The target is a chalcone isomerase domain-containing protein from Pseudoalteromonas.

Target sequence: MYKRQGNYSAGTHPIKFKLTYLRDFEAKEIVKATNEQWEHLGKKGLADKYDSKLLSIWPDIKKGDSLTLITNEQGMSTFYHNDEKIGEINEPQFSSDFLAIWLDKKTSEPKLRKQLLGN

Starting nanobody, numbered sequentially along the chain: DVQLVESGGGSVQAGGSLRLSCAASGKTSSLLIMGWFRQAPGKEREGVAAGIRYGGGTYYADSVKGRFTVSLDNAENTVYLQMNSLKPEDTALYYCAAADSIEVIEDGLFEWDYWGQGTQVTVSS

The predicted pose of the binder on its target:
Amino acid sequence: MYKRQGNYSAGTHPIKFKLTYLRDFEAKEIVKATNEQWEHLGKKGLADKYDSKLLSIWPDIKKGDSLTLITNEQGMSTFYHNDEKIGEINEPQFSSDFLAIWLDKKTSEPKLRKQLLGN
Amino acid sequence: DVQLVESGGGSVQAGGSLRLSCAASGKTSSLLIMGWFRQAPGKEREGVAAGIRYGGGTYYADSVKGRFTVSLDNAENTVYLQMNSLKPEDTALYYCAAADSIEVIEDGLFEWDYWGQGTQVTVSS
């Protein structure tokens, strides 16, 4: 049994994470993409746990809108659409699982490298 | 606010190694990302390496991949850059950068919130 490399886990709070969209998306498309990324990371069962809540919180997105996650000191998540609060997820593991989509070393997003380093 | 202080720069011959350190102080508990940039005279500042705290990924410019290693000490709020197999073209002022929020824009660049004053690395032939 070899030692597992670390996976992303939110190690401190509060955290602010803002995602700005450059085209229109339906809320169900965003939930579907979220679940696909969780499957990519090997995080099973999260769709059953979160889909209904995410669909109740996340609006359809217009080009230029942002969706922002802010956590409190206990790790509980609040979402904002642009600057307007749209809902909460009071499960401390949620923020770690959601942020891992972009922050885990296993992410499939080479675009993050270009955004961080400019290359 | 957060202050970043770099150290470990200096002069080495080509093929040598240096280890840069950057210590963050102040309101550091919310920092998510720390990284390194460099600027040679007459050139634009370029990204070198970045690390996501708490088990996140590491990222490297192609020109340094395999030679440089970024690492983070989360307890000391410090990011390191181990630079091996140094070349004269690595000569630059090296800056530490950090961010306490992540803004992902589909086609944009990430904006780093905090910057150090830089430490000089000089690699002679």

Every structure and binding outcome here comes from computation rather than experiment.

## Step 1: position 102

Q: Binder I102, in CDR3, pairs its backbone with target K16 and K18 and touches F17 and L103. Is binding lost with I to T at position 102?

A: No, it's predicted to be preserved. Threonine keeps the F17 and K18 contacts, and binder Y59 gains a hydrogen bond to target S108. The starting design remains the reference, our best so far.

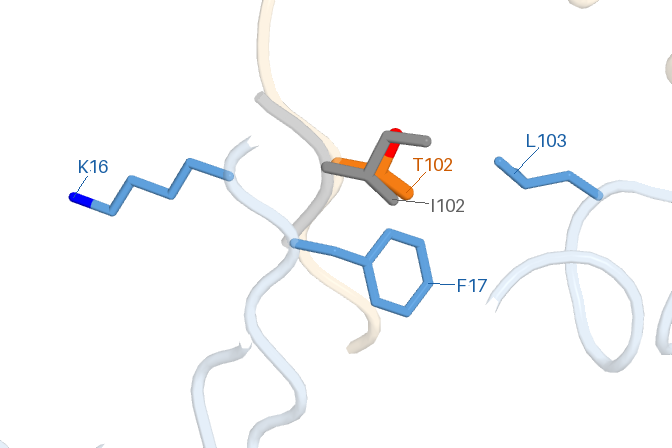
I to T at position 102, with the old side chain gray, the new orange, and target K16, F17 and L103 blue. Only one of the repeated predictions is pictured each time, with dashes for its possible hydrogen bonds; only those that persist from model to model count as bonds in the text.

## Step 2: position 102

Q: Rate I to V at position 102, trimming that same side chain beside target F17 and L103: helps, hurts, or neutral?

A: Neutral, as modelled. Valine loses only L103, so reaching that residue seems dispensable.

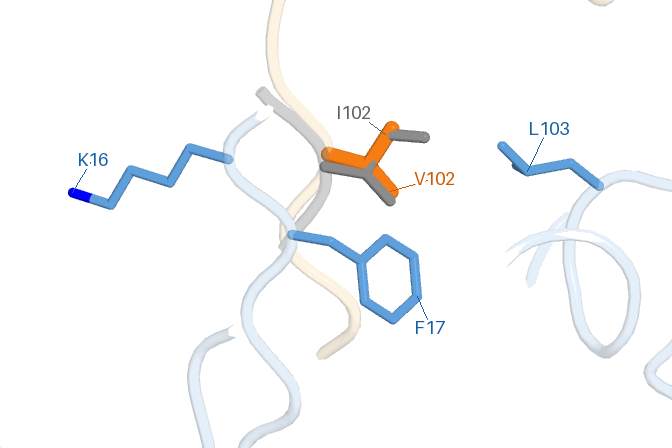
I to V at position 102, beside target K16, F17 and L103.

## Step 3: positions 54 and 57

Q: In CDR2, Y54 lies against target G11 and T12 and bonds backbone to backbone with S9, as binder G57 does with target L103. Would binding be better or worse after Y to A at position 54 and G to N at position 57?

A: Neither, it should be similar. Alanine merely grazes target Y8 and T12, while asparagine bonds to the L103 backbone. Gains elsewhere may offset the losses.

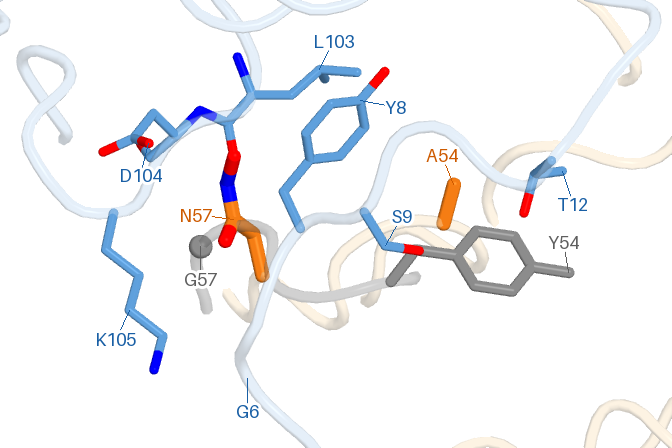
Y to A at position 54 and G to N at position 57, near target Y8, S9, T12 and L103.

## Step 4: position 54

Q: Is binding lost with Y to S at position 54, removing the ring beside target G11 and T12?

A: No, a gain is predicted, and this becomes the reference. Serine retains only the backbone bond to target S9. A small polar residue may suit this loop, though the contacts don't explain the gain.

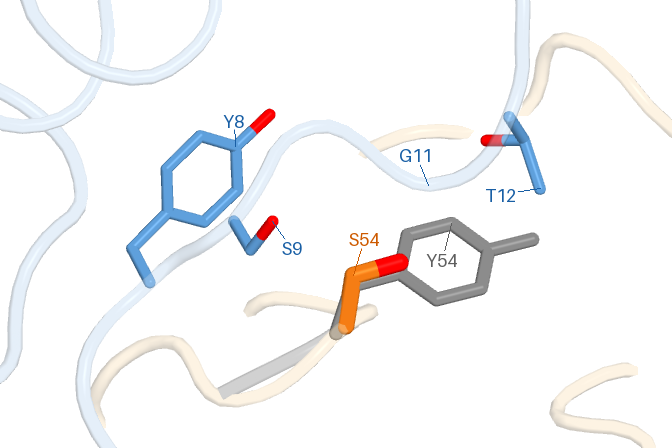
Y to S at position 54, with target Y8, S9, G11 and T12.

## Step 5: position 53

Q: Binder R53 just brushes target Y8 and T12. Rate R to M at position 53: helps, hurts, or neutral?

A: Neutral, by prediction. Methionine only skims Y8, suggesting the charge contributes little.

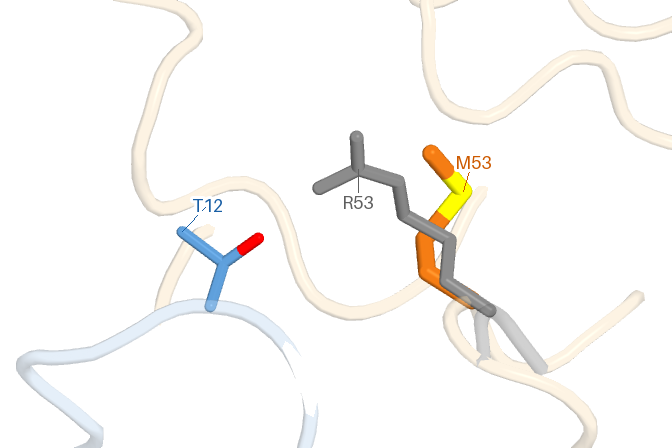
R to M at position 53, near target T12.

## Step 6: position 106

Q: E106, in CDR3, rests against target L22 and hydrogen-bonds to its backbone. Would the binder bind better or worse after E to I at position 106?

A: Worse, the prediction says, with no reliable placement on the target. Isoleucine's side chain cannot hydrogen-bond, and its branching may fit this loop poorly.

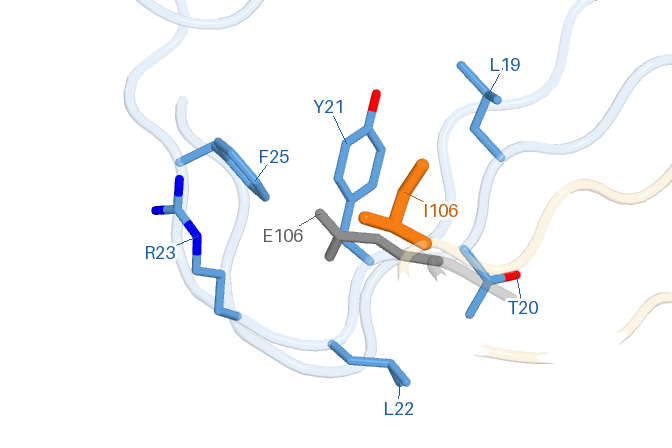
E to I at position 106, among target T20, Y21, L22 and R23.

## Step 7: positions 56 and 102

Q: Binder G56 grazes target Y8, L103 and K105, while binder I102 lies along target K16 to K18. Is binding lost with G to P at position 56 and I to N at position 102?

A: Yes, predicted binding declines, and the bound arrangement is uncertain. Proline could strain CDR2, or asparagine could weaken strand pairing, but neither substitution is tested alone.

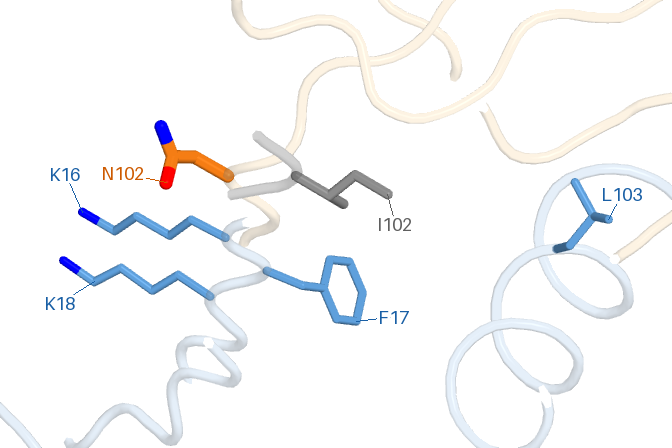
I to N at position 102, with target K16, F17, K18 and L103.

## Step 8: position 33

Q: I33, in CDR1, lightly touches target L116. Rate I to W at position 33: helps, hurts, or neutral?

A: Hurts, and by a large predicted margin. No dependable complex emerges; tryptophan is probably too bulky for the space beside this helix.

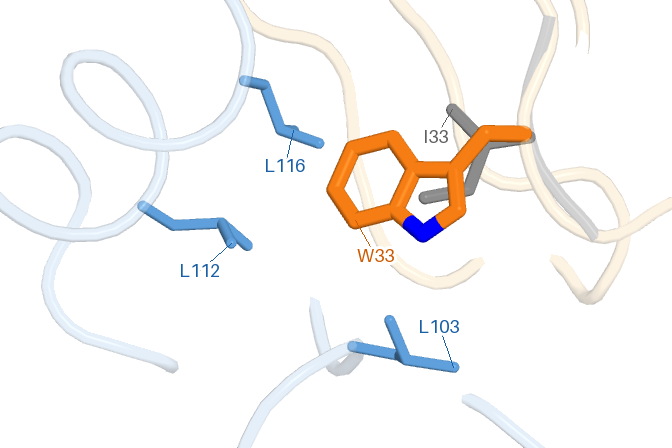
I to W at position 33, overlaid on the earlier pose with target L103, L112 and L116.

## Step 9: positions 32 and 105

Q: Binder L32 touches target I15, and binder I105 touches target T20. Would binding be better or worse after L to Q at position 32 and I to V at position 105?

A: Better, as computed, and both join the reference. Glutamine contacts target I15 and K16 and hydrogen-bonds to the P14 and K16 backbones. Valine meets target L22 and bonds through its backbone to Q115. Glutamine's amide plausibly satisfies exposed backbone groups, but either substitution could be responsible.

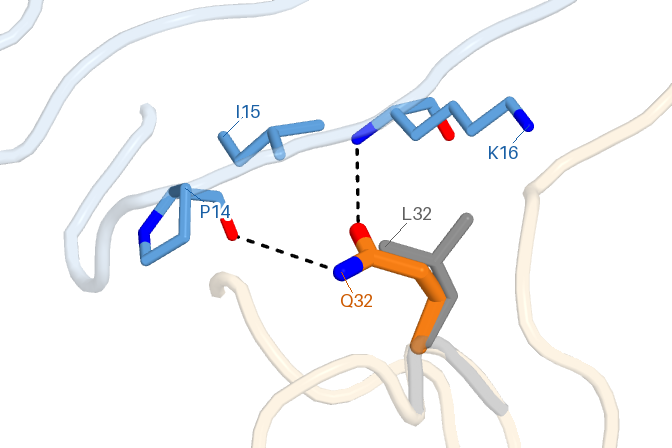
L to Q at position 32, with the old binder overlaid on the new pose beside target P14, I15 and K16.

## Step 10: position 100

Q: Binder D100 scarcely reaches target K16. Is binding lost with D to E at position 100?

A: No, it's expected to hold. The longer acid still only brushes K16, so the position seems peripheral.

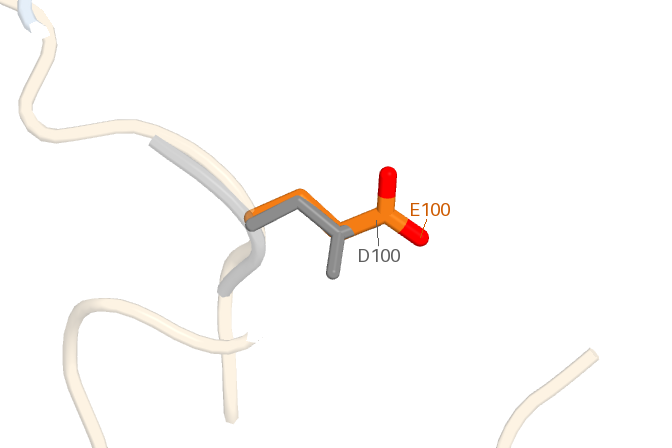
D to E at position 100, with no target residue close enough to draw.

## Step 11: position 109

Q: Binder L109 leans on target Q115. Rate L to R at position 109: helps, hurts, or neutral?

A: Neutral, in the model. Arginine hardly meets Q115, but new binder contacts with target L112 and F25 may compensate.

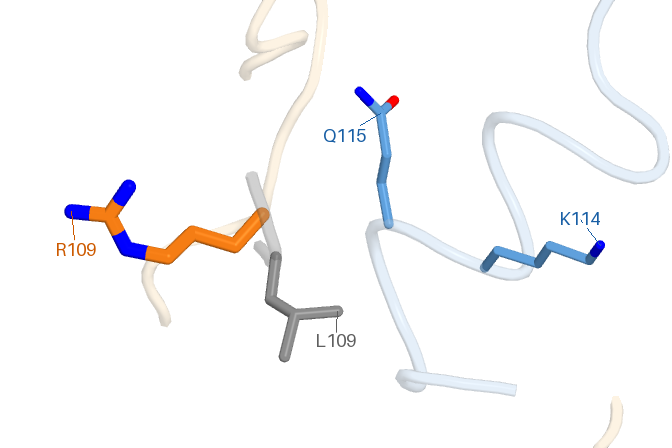
L to R at position 109, beside target K114 and Q115.

## Step 12: position 110

Q: F110, in CDR3, touches target L116 and shares a backbone bond with Q115. Would the binder bind better or worse after F to V at position 110?

A: Better, by prediction, giving a new reference. Valine keeps those contacts and also nestles against Q115, while binder S54 and Y59 gain contacts with target G11 and L112, respectively. A smaller side chain may seat the helix more comfortably.

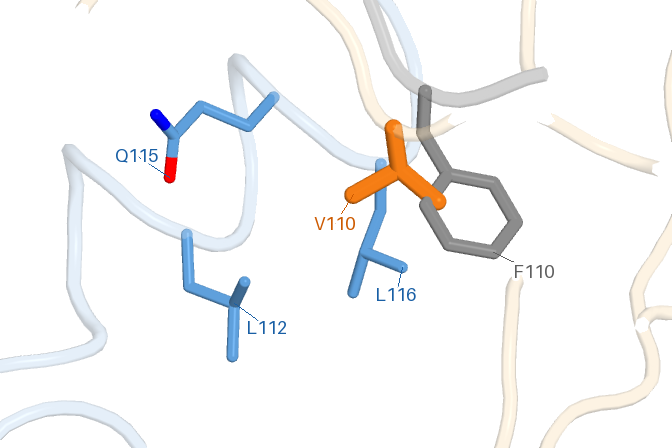
F to V at position 110, with target L112, Q115 and L116.

## Step 13: positions 57 and 104

Q: Binder G57 now lacks a steady partner, while binder V104 touches target F17 and L19 and pairs with the K18 and T20 backbones. Is binding lost with G to N at position 57 and V to I at position 104?

A: No, it should be preserved. Asparagine bonds to the target's L103 backbone and touches K105, and isoleucine adds target W102. Hydrogen bonds lost at target G11 and L22 may cancel these gains.

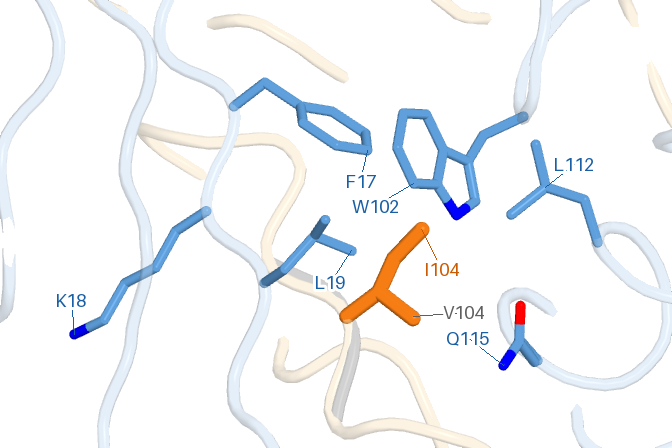
V to I at position 104, among target F17, L19 and W102.

## Step 14: positions 55 and 104

Q: Binder G55 skims target Y8, S9 and G11, and binder V104 sits against target F17 and L19. Rate G to N at position 55 with V to I at position 104: helps, hurts, or neutral?

A: Neutral, as computed. Asparagine settles against target Y8 and isoleucine reaches W102, but binder S54 loses its backbone bond to Y8, perhaps an even trade.

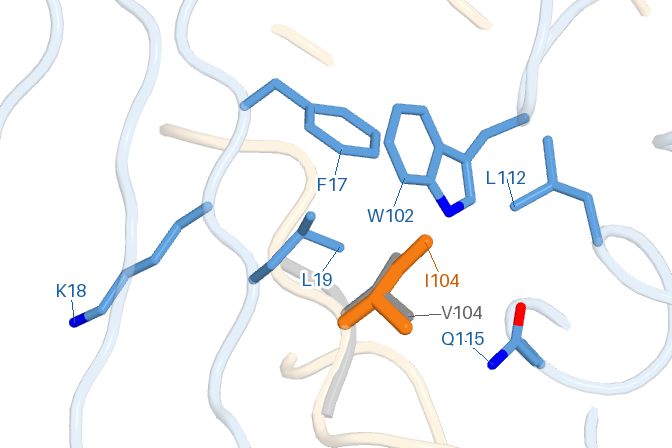
V to I at position 104, near target F17, K18, L19 and W102.

## Step 15: position 104

Q: Would binding be better or worse after V to I at position 104 alone, beside target F17 and L19?

A: Neither, it should be similar. Isoleucine repeats valine's contacts, suggesting that valine already fills this site adequately.

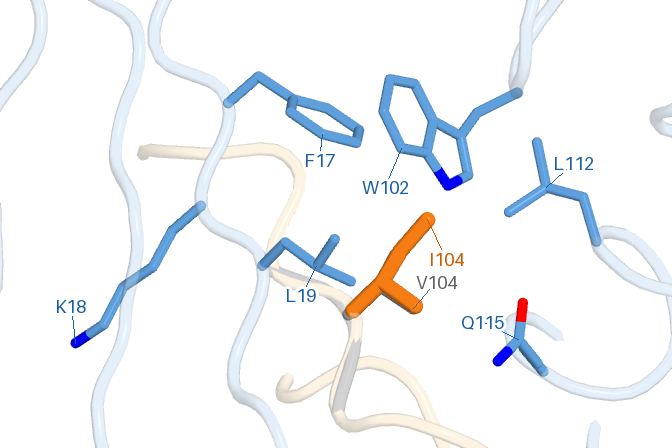
V to I at position 104, with target F17, L19, W102 and L112.

## Step 16: position 33

Q: Binder I33 still only brushes target L116. Is binding lost with I to V at position 33?

A: No, it's predicted to improve, and valine enters the reference. It also just grazes L116. Elsewhere, binder E103 gains a hydrogen bond to target T20 while other bonds disappear. Considering tryptophan's result, space may be tight here, though local contacts don't explain the gain.

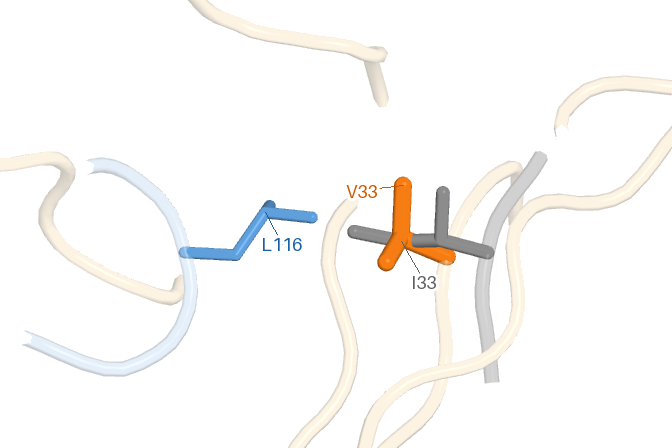
I to V at position 33, beside target L116.

## Step 17: position 109

Q: Binder L109 now lightly touches target K114, Q115 and G118. Rate L to K at position 109: helps, hurts, or neutral?

A: Neutral, by prediction, so the reference stands. Lysine finds no lasting partner; as with arginine, this side chain seems to matter little.

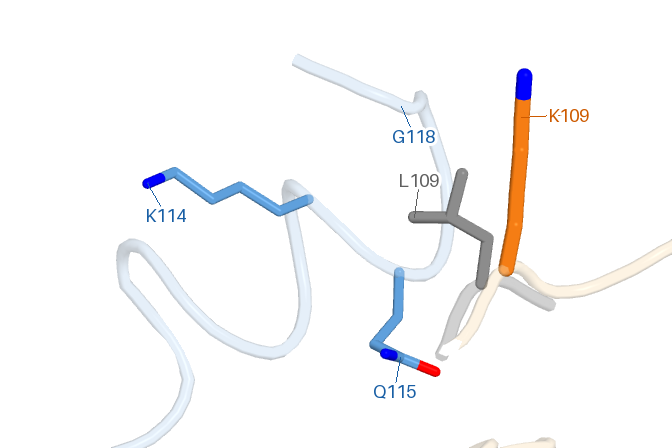
L to K at position 109, near target K114, Q115 and G118.

## What the predictions favor

The best design carries Q32, V33, S54, V105 and V110, and is predicted to bind far better than the start, with a confidently modelled interface.

Final sequence: DVQLVESGGGSVQAGGSLRLSCAASGKTSSLQVMGWFRQAPGKEREGVAAGIRSGGGTYYADSVKGRFTVSLDNAENTVYLQMNSLKPEDTALYYCAAADSIEVVEDGLVEWDYWGQGTQVTVSS

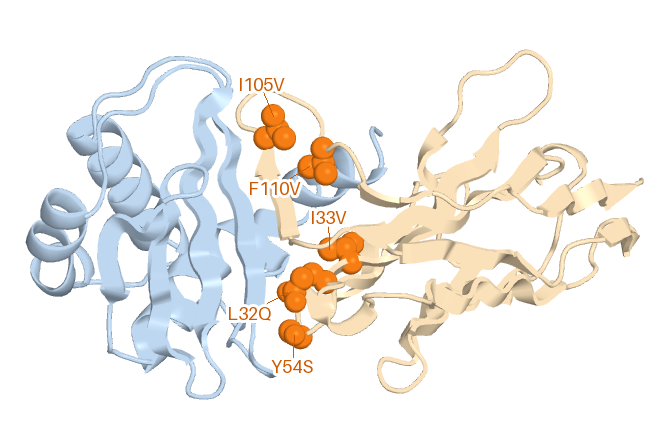
The final complex, with the target pale blue, the binder pale orange, and side chains that differ from the start as orange spheres.

The predictions favor a CDR3 that pairs its backbone with the target strand from K16 to T20. Binder positions 102 and 104 suit beta-branched residues, which readily form strands: isoleucine, valine or threonine at 102, and valine or isoleucine at 104.

Against the target helix from L112 to L117, the favored binder places aromatic Y59 and W112, compact valines at 33 and 110, and backbone bonds from G47, V105 and G108. Near target I15, it presents small, polar S54 and hydrogen-bonding Q32, the latter tested only alongside V105.

Binder positions 53, 100 and 109 tolerate the substitutions tried without predicted benefit. The predictions argue against a bulky residue at 33, isoleucine in place of glutamate at 106, and proline at 56 combined with asparagine at 102.